# Minibinder substitutions against an OmpR/PhoB-type domain

The target was an OmpR/PhoB-type domain-containing protein from an Actinomycetota bacterium.

Target sequence: MTGPRHGLTVTETAVLEVLRRCAGRVVGRATINREAGLDHCTERRCDSAIVSLRRVLGPDSIITVRRRGWMLTGAGAELAGELFGPRPAGADAPR

Starting binder: PSKRERVLAVFKKYPEEGKEYFSFLLENMKKHGLDPKNPDHFLEMVSLVIGTMEFDELEDEIEKVLNQ

In silico complex, binder last:
Amino acid sequence: MTGPRHGLTVTETAVLEVLRRCAGRVVGRATINREAGLDHCTERRCDSAIVSLRRVLGPDSIITVRRRGWMLTGAGAELAGELFGPRPAGADAPR
Amino acid sequence: PSKRERVLAVFKKYPEEGKEYFSFLLENMKKHGLDPKNPDHFLEMVSLVIGTMEFDELEDEIEKVLNQ
């Protein structure tokens, strides 16, 4: 499985983009699955992506809020910008 | 007992959830080239996995082990 940058797969990159769009806010598993295109995947795909992202961005980059979801921290968002560049500007909307 | 041994004991206390948790840990360790028999690698992966699966009681006990 190959990723576009820094060893992340396409799936892992898609999950990161959802978290970056919502940086500082808690994002639920169902929202991540839907917006990263994982609804037709095994139930652990999101969980595995979170593990991989924490490995790349640091264990404190993504906070778990039990029974609600995950949040990309400010520090995590900063490092993501350094590693992957700014999020595309424009009229794109979460899907 | 070592931290790794104490974490493994938590998995045994919760047979169904612990088996699933341990299996997920091993899958991710293999994916990332980490050796489960290396205690530092094992505990690193535990810290990355905690909070991804919805096993609140199991994870509460694991967090207590990690913080000691």

All structures and binding outcomes here were predicted by computation, not measured.

## Binder helix 3 and target Val51

With p.Val49Met, the first candidate was predicted to bind the target better. The binder's Val49, in helix 3, had only grazed target Val51 and Arg54, whereas methionine rested against Val51. The longer nonpolar side chain probably reached a greasy surface that valine was too short to cover. Binder Phe24 lost its own contact with Val51, and binder Asn28 lost a hydrogen bond to target Ser48, but the candidate still became the parent.

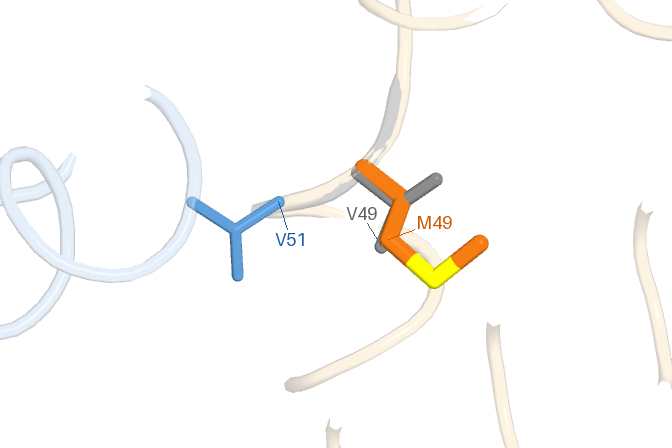
The p.Val49Met substitution beside target Val51, with the old side chain gray, the new one orange and the target blue, as in all close-ups. Here and below, any dashes link polar atoms that lie close in one sampled model; the text goes by what most predictions agree on, which may be fewer bonds.

## Binder helix 2 and the loops

Taken as a set, p.Glu20Val/p.Phe24Leu/p.Asp56Ser appeared to disfavor binding strongly and was dropped. In helix 2, the Phe24 ring had lain across target Arg44, Asp47 and Ser48, but leucine reached only Arg44. Binder positions 20 and 56 touched the target lightly both before and after, and binder Leu48 came away from target Pro59. The smaller footprint at position 24 was a plausible cause, although the two acids had also been removed from near target arginines.

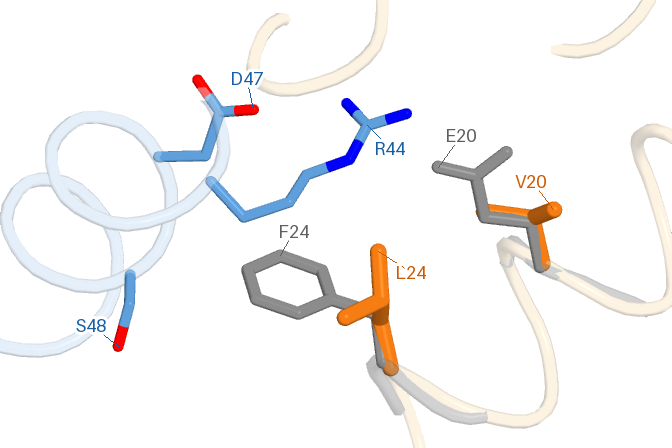
The p.Phe24Leu and p.Glu20Val substitutions with target Arg44, Asp47 and Ser48.

The combination p.Asn28His/p.Gly51Met/p.Asp60Glu appeared to impair predicted binding severely, so the parent stayed. The candidate could not be placed reliably on the target, leaving its contacts unknown. In the parent, binder Asn28 touched target Val51, Asp60 in helix 4 paired with target Arg66, and the backbone of loop residue Gly51 hydrogen-bonded to target Trp70. Glycine allows close approaches and backbone angles that methionine cannot easily match, which made it a suspect, though an unproven one.

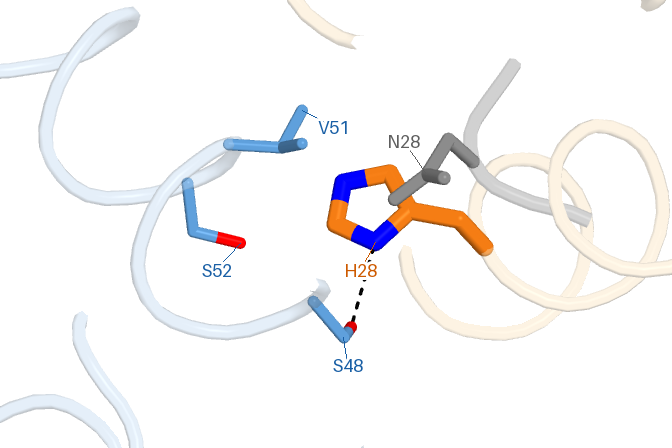
The p.Asn28His substitution with target Ser48, Val51 and Ser52.

Placed in the parent, p.Phe24Glu/p.Thr52His/p.Met53Asn seemed highly unfavorable to predicted binding and was discarded. Glu24 formed a salt bridge with target Arg44 but gave up the ring's contacts with Asp47 and Ser48. In the loop after helix 3, His52 still touched target Asp47, but lost threonine's contact with Ile50 and its backbone hydrogen bond to Arg29. Asn53 gained a hydrogen bond to the backbone of target Arg67, while binder Gly51 lost its bond to Trp70. The new polar contacts apparently could not make up for a poorer fit.

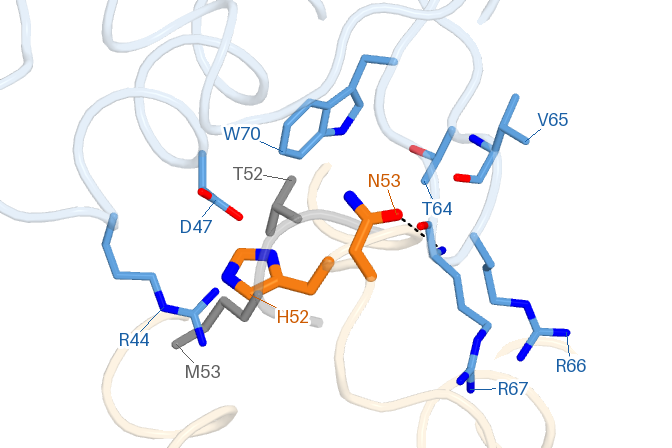
The p.Thr52His and p.Met53Asn substitutions among target Arg44, Asp47, Arg66, Arg67 and Trp70.

Following p.His32Glu/p.Ser47Lys/p.Met49Ala, the modelled complex showed impaired binding, and the parent was kept. Glu32, in helix 2, preserved histidine's hydrogen bond to target Ser52 and added a salt bridge to Arg55, but sat near the like charge of target Glu12. Binder position 47 made no lasting contact as either residue. Ala49 only skimmed target Val51 and Arg54, much as valine had. Either charge repulsion or the loss of methionine's reach could have been responsible.

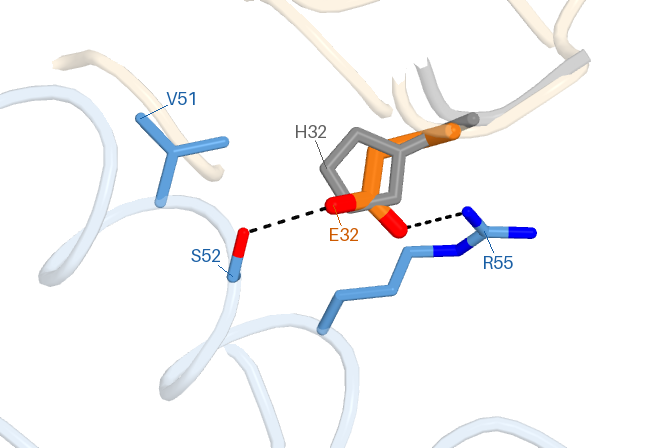
The p.His32Glu substitution with target Val51, Ser52 and Arg55.

Incorporating p.Phe24Tyr was predicted to reduce affinity, and it was not kept. Tyrosine still lay against target Arg44 and Asp47 and gained a hydrogen bond to the Asp47 backbone, but lost Ser48. Binder Thr52 also lost its contact with Asp47 and its backbone bond to target Arg29. Since the only chemical difference was a hydroxyl, the site seemed closely fitted to phenylalanine, with even a small addition disturbing the neighboring loop.

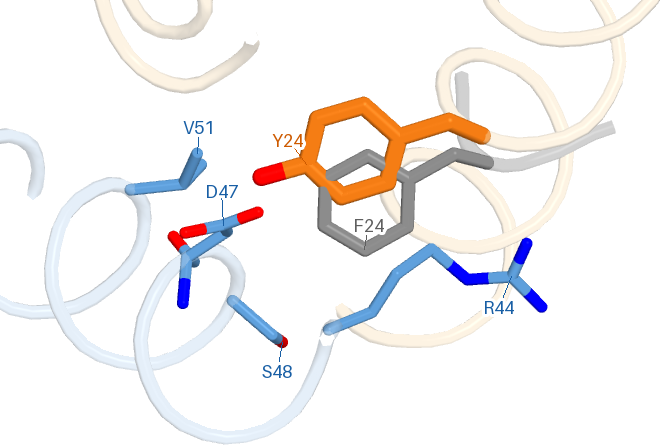
The p.Phe24Tyr substitution with target Arg44, Asp47, Ser48 and Val51.

Given p.Phe24Tyr/p.Thr52Arg/p.Glu54Tyr, the binder was expected to bind far worse, and the set was rejected. No dependable binding arrangement emerged. Tyr24 had already been costly alone, and the other two substitutions put a long cation where Thr52 had nestled against target Asp47 and Ile50 and removed the acid that paired with target Arg29. Crowding or repulsion near the target's arginines may have deepened the loss.

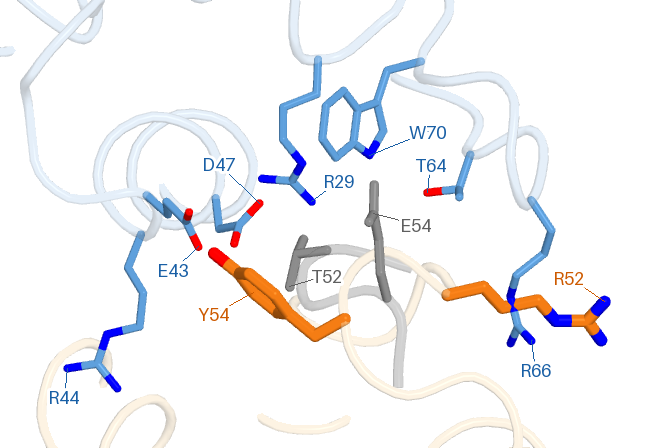
The p.Thr52Arg and p.Glu54Tyr substitutions laid onto the parent's pose, near target Arg29, Arg44, Asp47 and Trp70.

Taken on its own, p.Leu34Met appeared binding-neutral in the prediction and was not adopted. In the loop after helix 2, methionine leaned on target Arg55 just as leucine had, and either could plausibly cover the nonpolar stem of an arginine. Binder His32 gained hydrogen bonding to Arg55, while binder Glu44 lost its salt bridge to it.

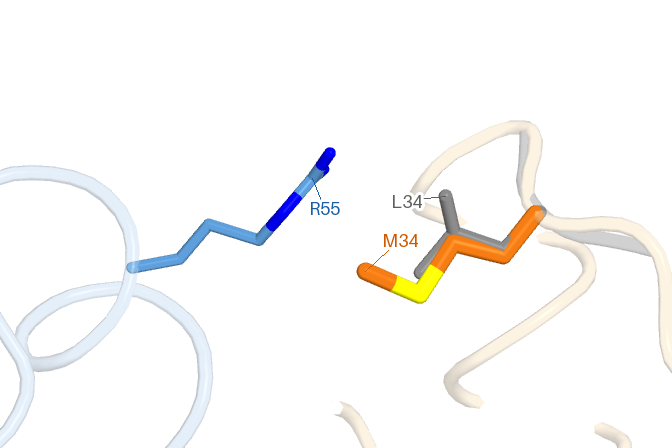
The p.Leu34Met substitution beside target Arg55.

The set p.Phe24His/p.Asn28His/p.Glu59Asn appeared to impair modelled binding and was left behind. His24 touched only target Arg44, losing Asp47 and Ser48. His28 added contact with target Ser48 to the existing one with Val51, and binder position 59 stayed clear of the target. Binder Gly51 again lost its backbone bond to target Trp70. The result fitted a preference for phenylalanine at position 24, without isolating it.

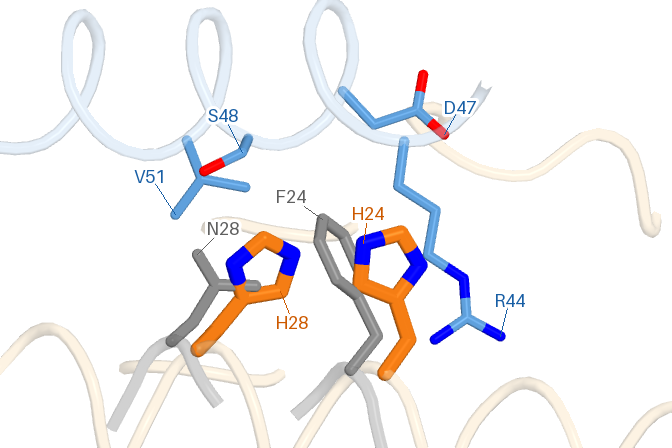
The p.Phe24His and p.Asn28His substitutions with target Arg44, Asp47, Ser48 and Val51.

## Binder helices 3 and 4 and the loop between them

When placed in the parent, p.Thr52Val seemed favorable to predicted binding, and this candidate became the new parent. Valine kept the backbone hydrogen bond to target Arg29 and the contacts with Asp47 and Ile50, and also reached target Val51. Exchanging threonine's hydroxyl for a methyl preserved the branched shape while making it nonpolar. That probably suited a snug, partly hydrophobic site, consistent with the poor showing of candidates carrying histidine or arginine there.

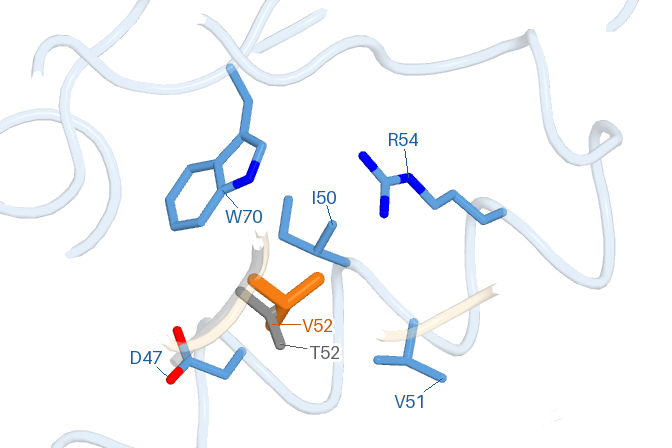
The p.Thr52Val substitution with target Asp47, Ile50, Val51, Arg54 and Trp70.

Following p.Leu48Ile/p.Asp60Tyr/p.Glu63Gln, the complex showed impaired binding in the prediction, so none was retained. Ile48, in helix 3, kept leucine's contacts with target Arg54 and Arg55, including the backbone bond to Arg54, and added Val51. In helix 4, Tyr60 lost the salt bridge to target Arg66, and Gln63 lost the faint contact glutamate had made with it. Removing the acids near Arg66 was the most visible cost, though a less suitable shape at position 48 could not be excluded.

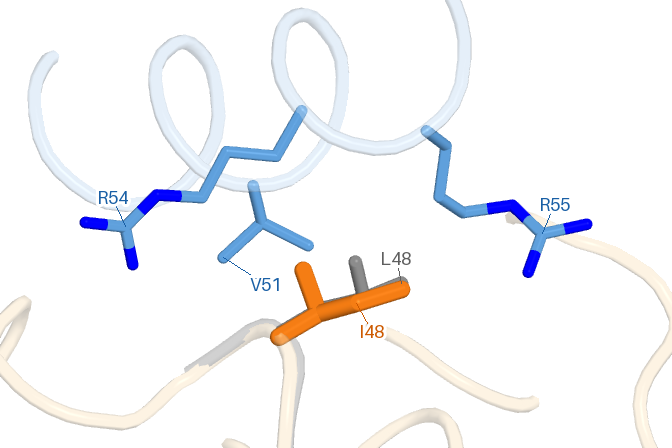
The p.Leu48Ile substitution with target Val51, Arg54 and Arg55.

Incorporating p.His41Glu/p.Glu54Gly/p.Asp56Trp was predicted to boost affinity, and all three were carried into a new parent. Binder position 41 had no regular contact before or after. Gly54 gave up the salt bridge to target Arg29, and Trp56, in helix 4, gave up those to Arg66 and Arg67, lying instead against target Thr64 and Arg66. Binder Met53 now met target Arg44, and binder Asn28 hydrogen-bonded to Ser48. A broad indole against an arginine may have been worth more than exposed ion pairs, and glycine may have let the loop settle, but no candidate separated these effects.

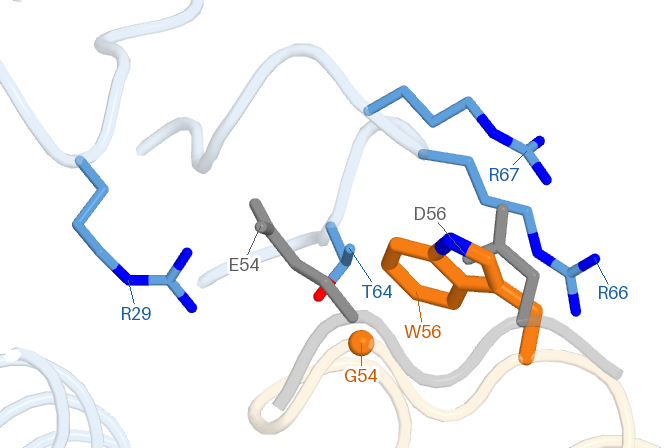
The p.Asp56Trp and p.Glu54Gly substitutions with target Arg29, Thr64, Arg66 and Arg67.

## Around target Arg54 and Arg55

Given p.Glu44Pro, the binder was expected to bind about the same, and the parent stood. Proline in helix 3 removed the salt bridge to target Arg55 and made no contact of its own. Binder Leu34 also lost touch with Arg55, and binder Met45 with target Val51. The contacts did not explain this tolerance, beyond suggesting that the salt bridge contributed little.

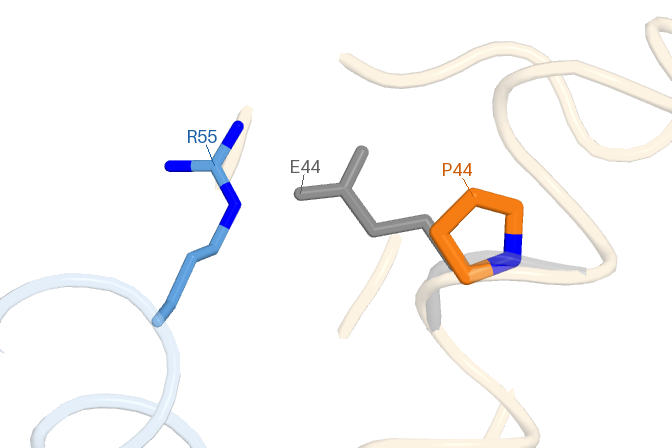
The p.Glu44Pro substitution near target Arg55.

By itself, p.Ile50Gln appeared neutral for predicted binding and was not carried forward. This binder loop residue hydrogen-bonded to target Arg54 through its backbone, and glutamine did likewise. A contact made by the main chain would be expected to leave some freedom in the side chain.

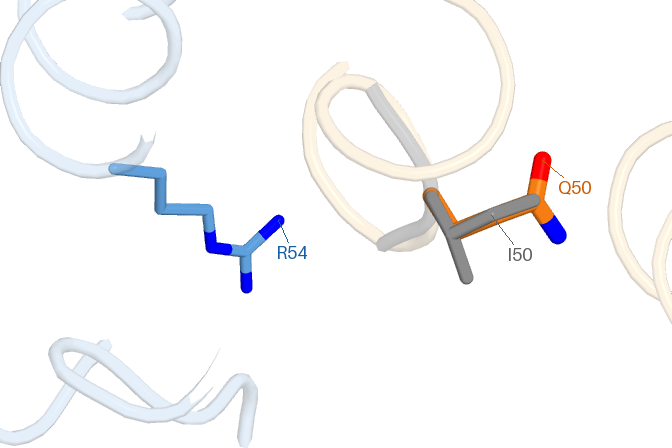
The p.Ile50Gln substitution beside target Arg54.

The substitution p.Leu48Asn appeared to impair predicted binding and was rejected. Asparagine kept the backbone bond to target Arg54 but lost leucine's side-chain contacts with Arg54, Arg55 and Pro59. Binder Leu34 also came away from Arg55. Unlike position 50, this position seemed to need its side chain, probably because leucine covered the arginine stems and proline ring as a short polar amide could not.

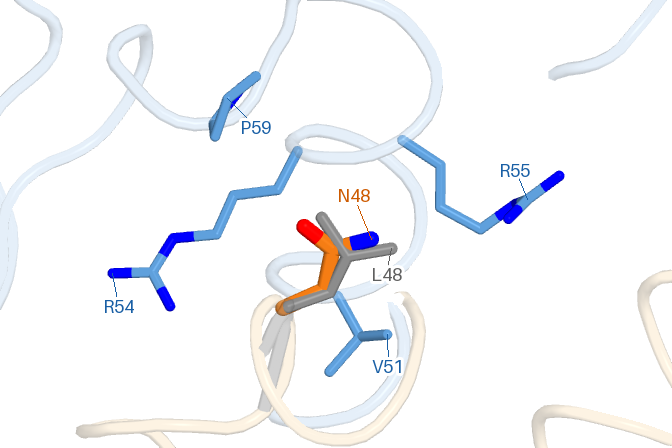
The p.Leu48Asn substitution with target Val51, Arg54, Arg55 and Pro59.

In the parent, p.His32Ala seemed inconsequential for modelled binding, and histidine was retained. Alanine still touched target Arg55 but lost both the hydrogen bond and the close contact with Ser52, while binder Met45 slipped off target Val51. The histidine's interaction with Ser52 therefore looked dispensable.

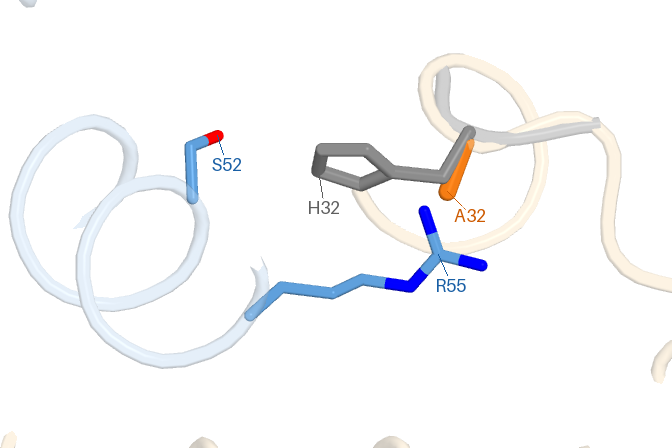
The p.His32Ala substitution with target Ser52 and Arg55.

Following p.Leu34Gln, the complex showed essentially unchanged predicted binding, and the parent remained. Glutamine only brushed target Arg55, where leucine had rested against it. Binder Glu27 gained a salt bridge to target Arg44, while binder Glu44, Met45 and Met53 lost their contacts with target Arg55, Val51 and Arg44, respectively. Together with the methionine result, this suggested a permissive position.

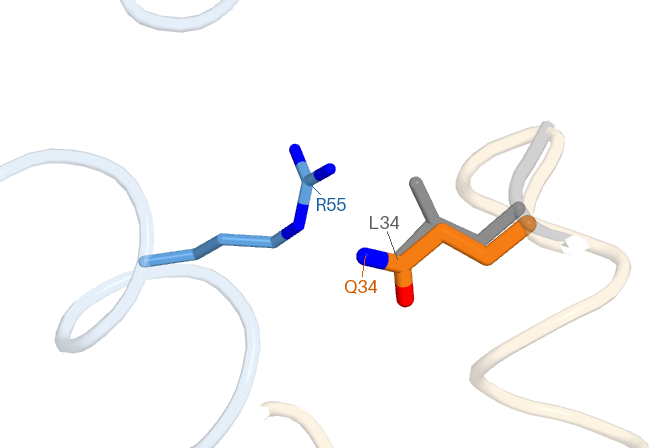
The p.Leu34Gln substitution beside target Arg55.

## What the target wants from a binder

The best design carried p.His41Glu/p.Val49Met/p.Thr52Val/p.Glu54Gly/p.Asp56Trp. It had a confidently modelled interface and was predicted to bind far better than the starting binder.

Its sequence: PSKRERVLAVFKKYPEEGKEYFSFLLENMKKHGLDPKNPDEFLEMVSLMIGVMGFWELEDEIEKVLNQ

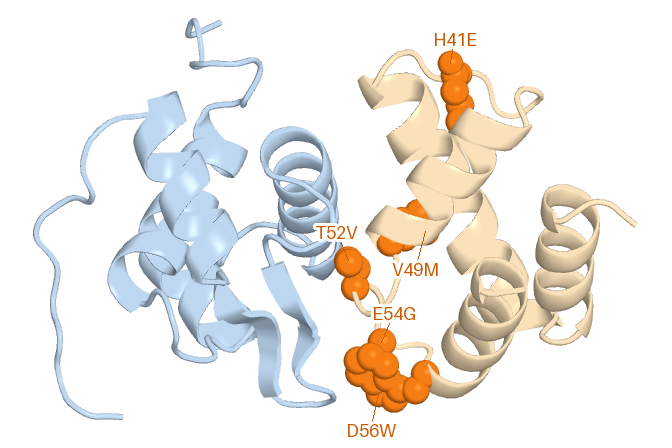
The whole final complex, with the target pale blue, the binder pale orange and the side chains that differ from the start as orange spheres.

The predictions favored well-fitted nonpolar side chains, even on this arginine-rich surface. The clearest preferences were binder Phe24 across target Arg44, Asp47 and Ser48, Leu48 over Arg54, Arg55 and Pro59, long Met49 on Val51, and compact Val52 against Asp47 and Val51. Trp56 on target Thr64 and Arg66 was supported only together with Glu41 and Gly54.

The favored design also held the backbone of binder residues 48 and 50 to 52 against target Arg54, Thr64, Trp70 and Arg29 through hydrogen bonds. Keeping binder Gly51 and the Asp60 salt bridge to target Arg66 looked prudent, though neither was changed alone. Binder Lys31, which paired with target Glu12 and hydrogen-bonded to Ser48 and Ser52, was never varied. Binder positions 32, 34, 44 and 50 tolerated the single substitutions tried.

The predictions argued against replacing Phe24, even with tyrosine, and against a short polar residue at binder position 48. More tentatively, they disfavored bulk at 52 and a very small side chain at 49. Gaining a salt bridge or hydrogen bond at the expense of close nonpolar contact did not pay off in these models.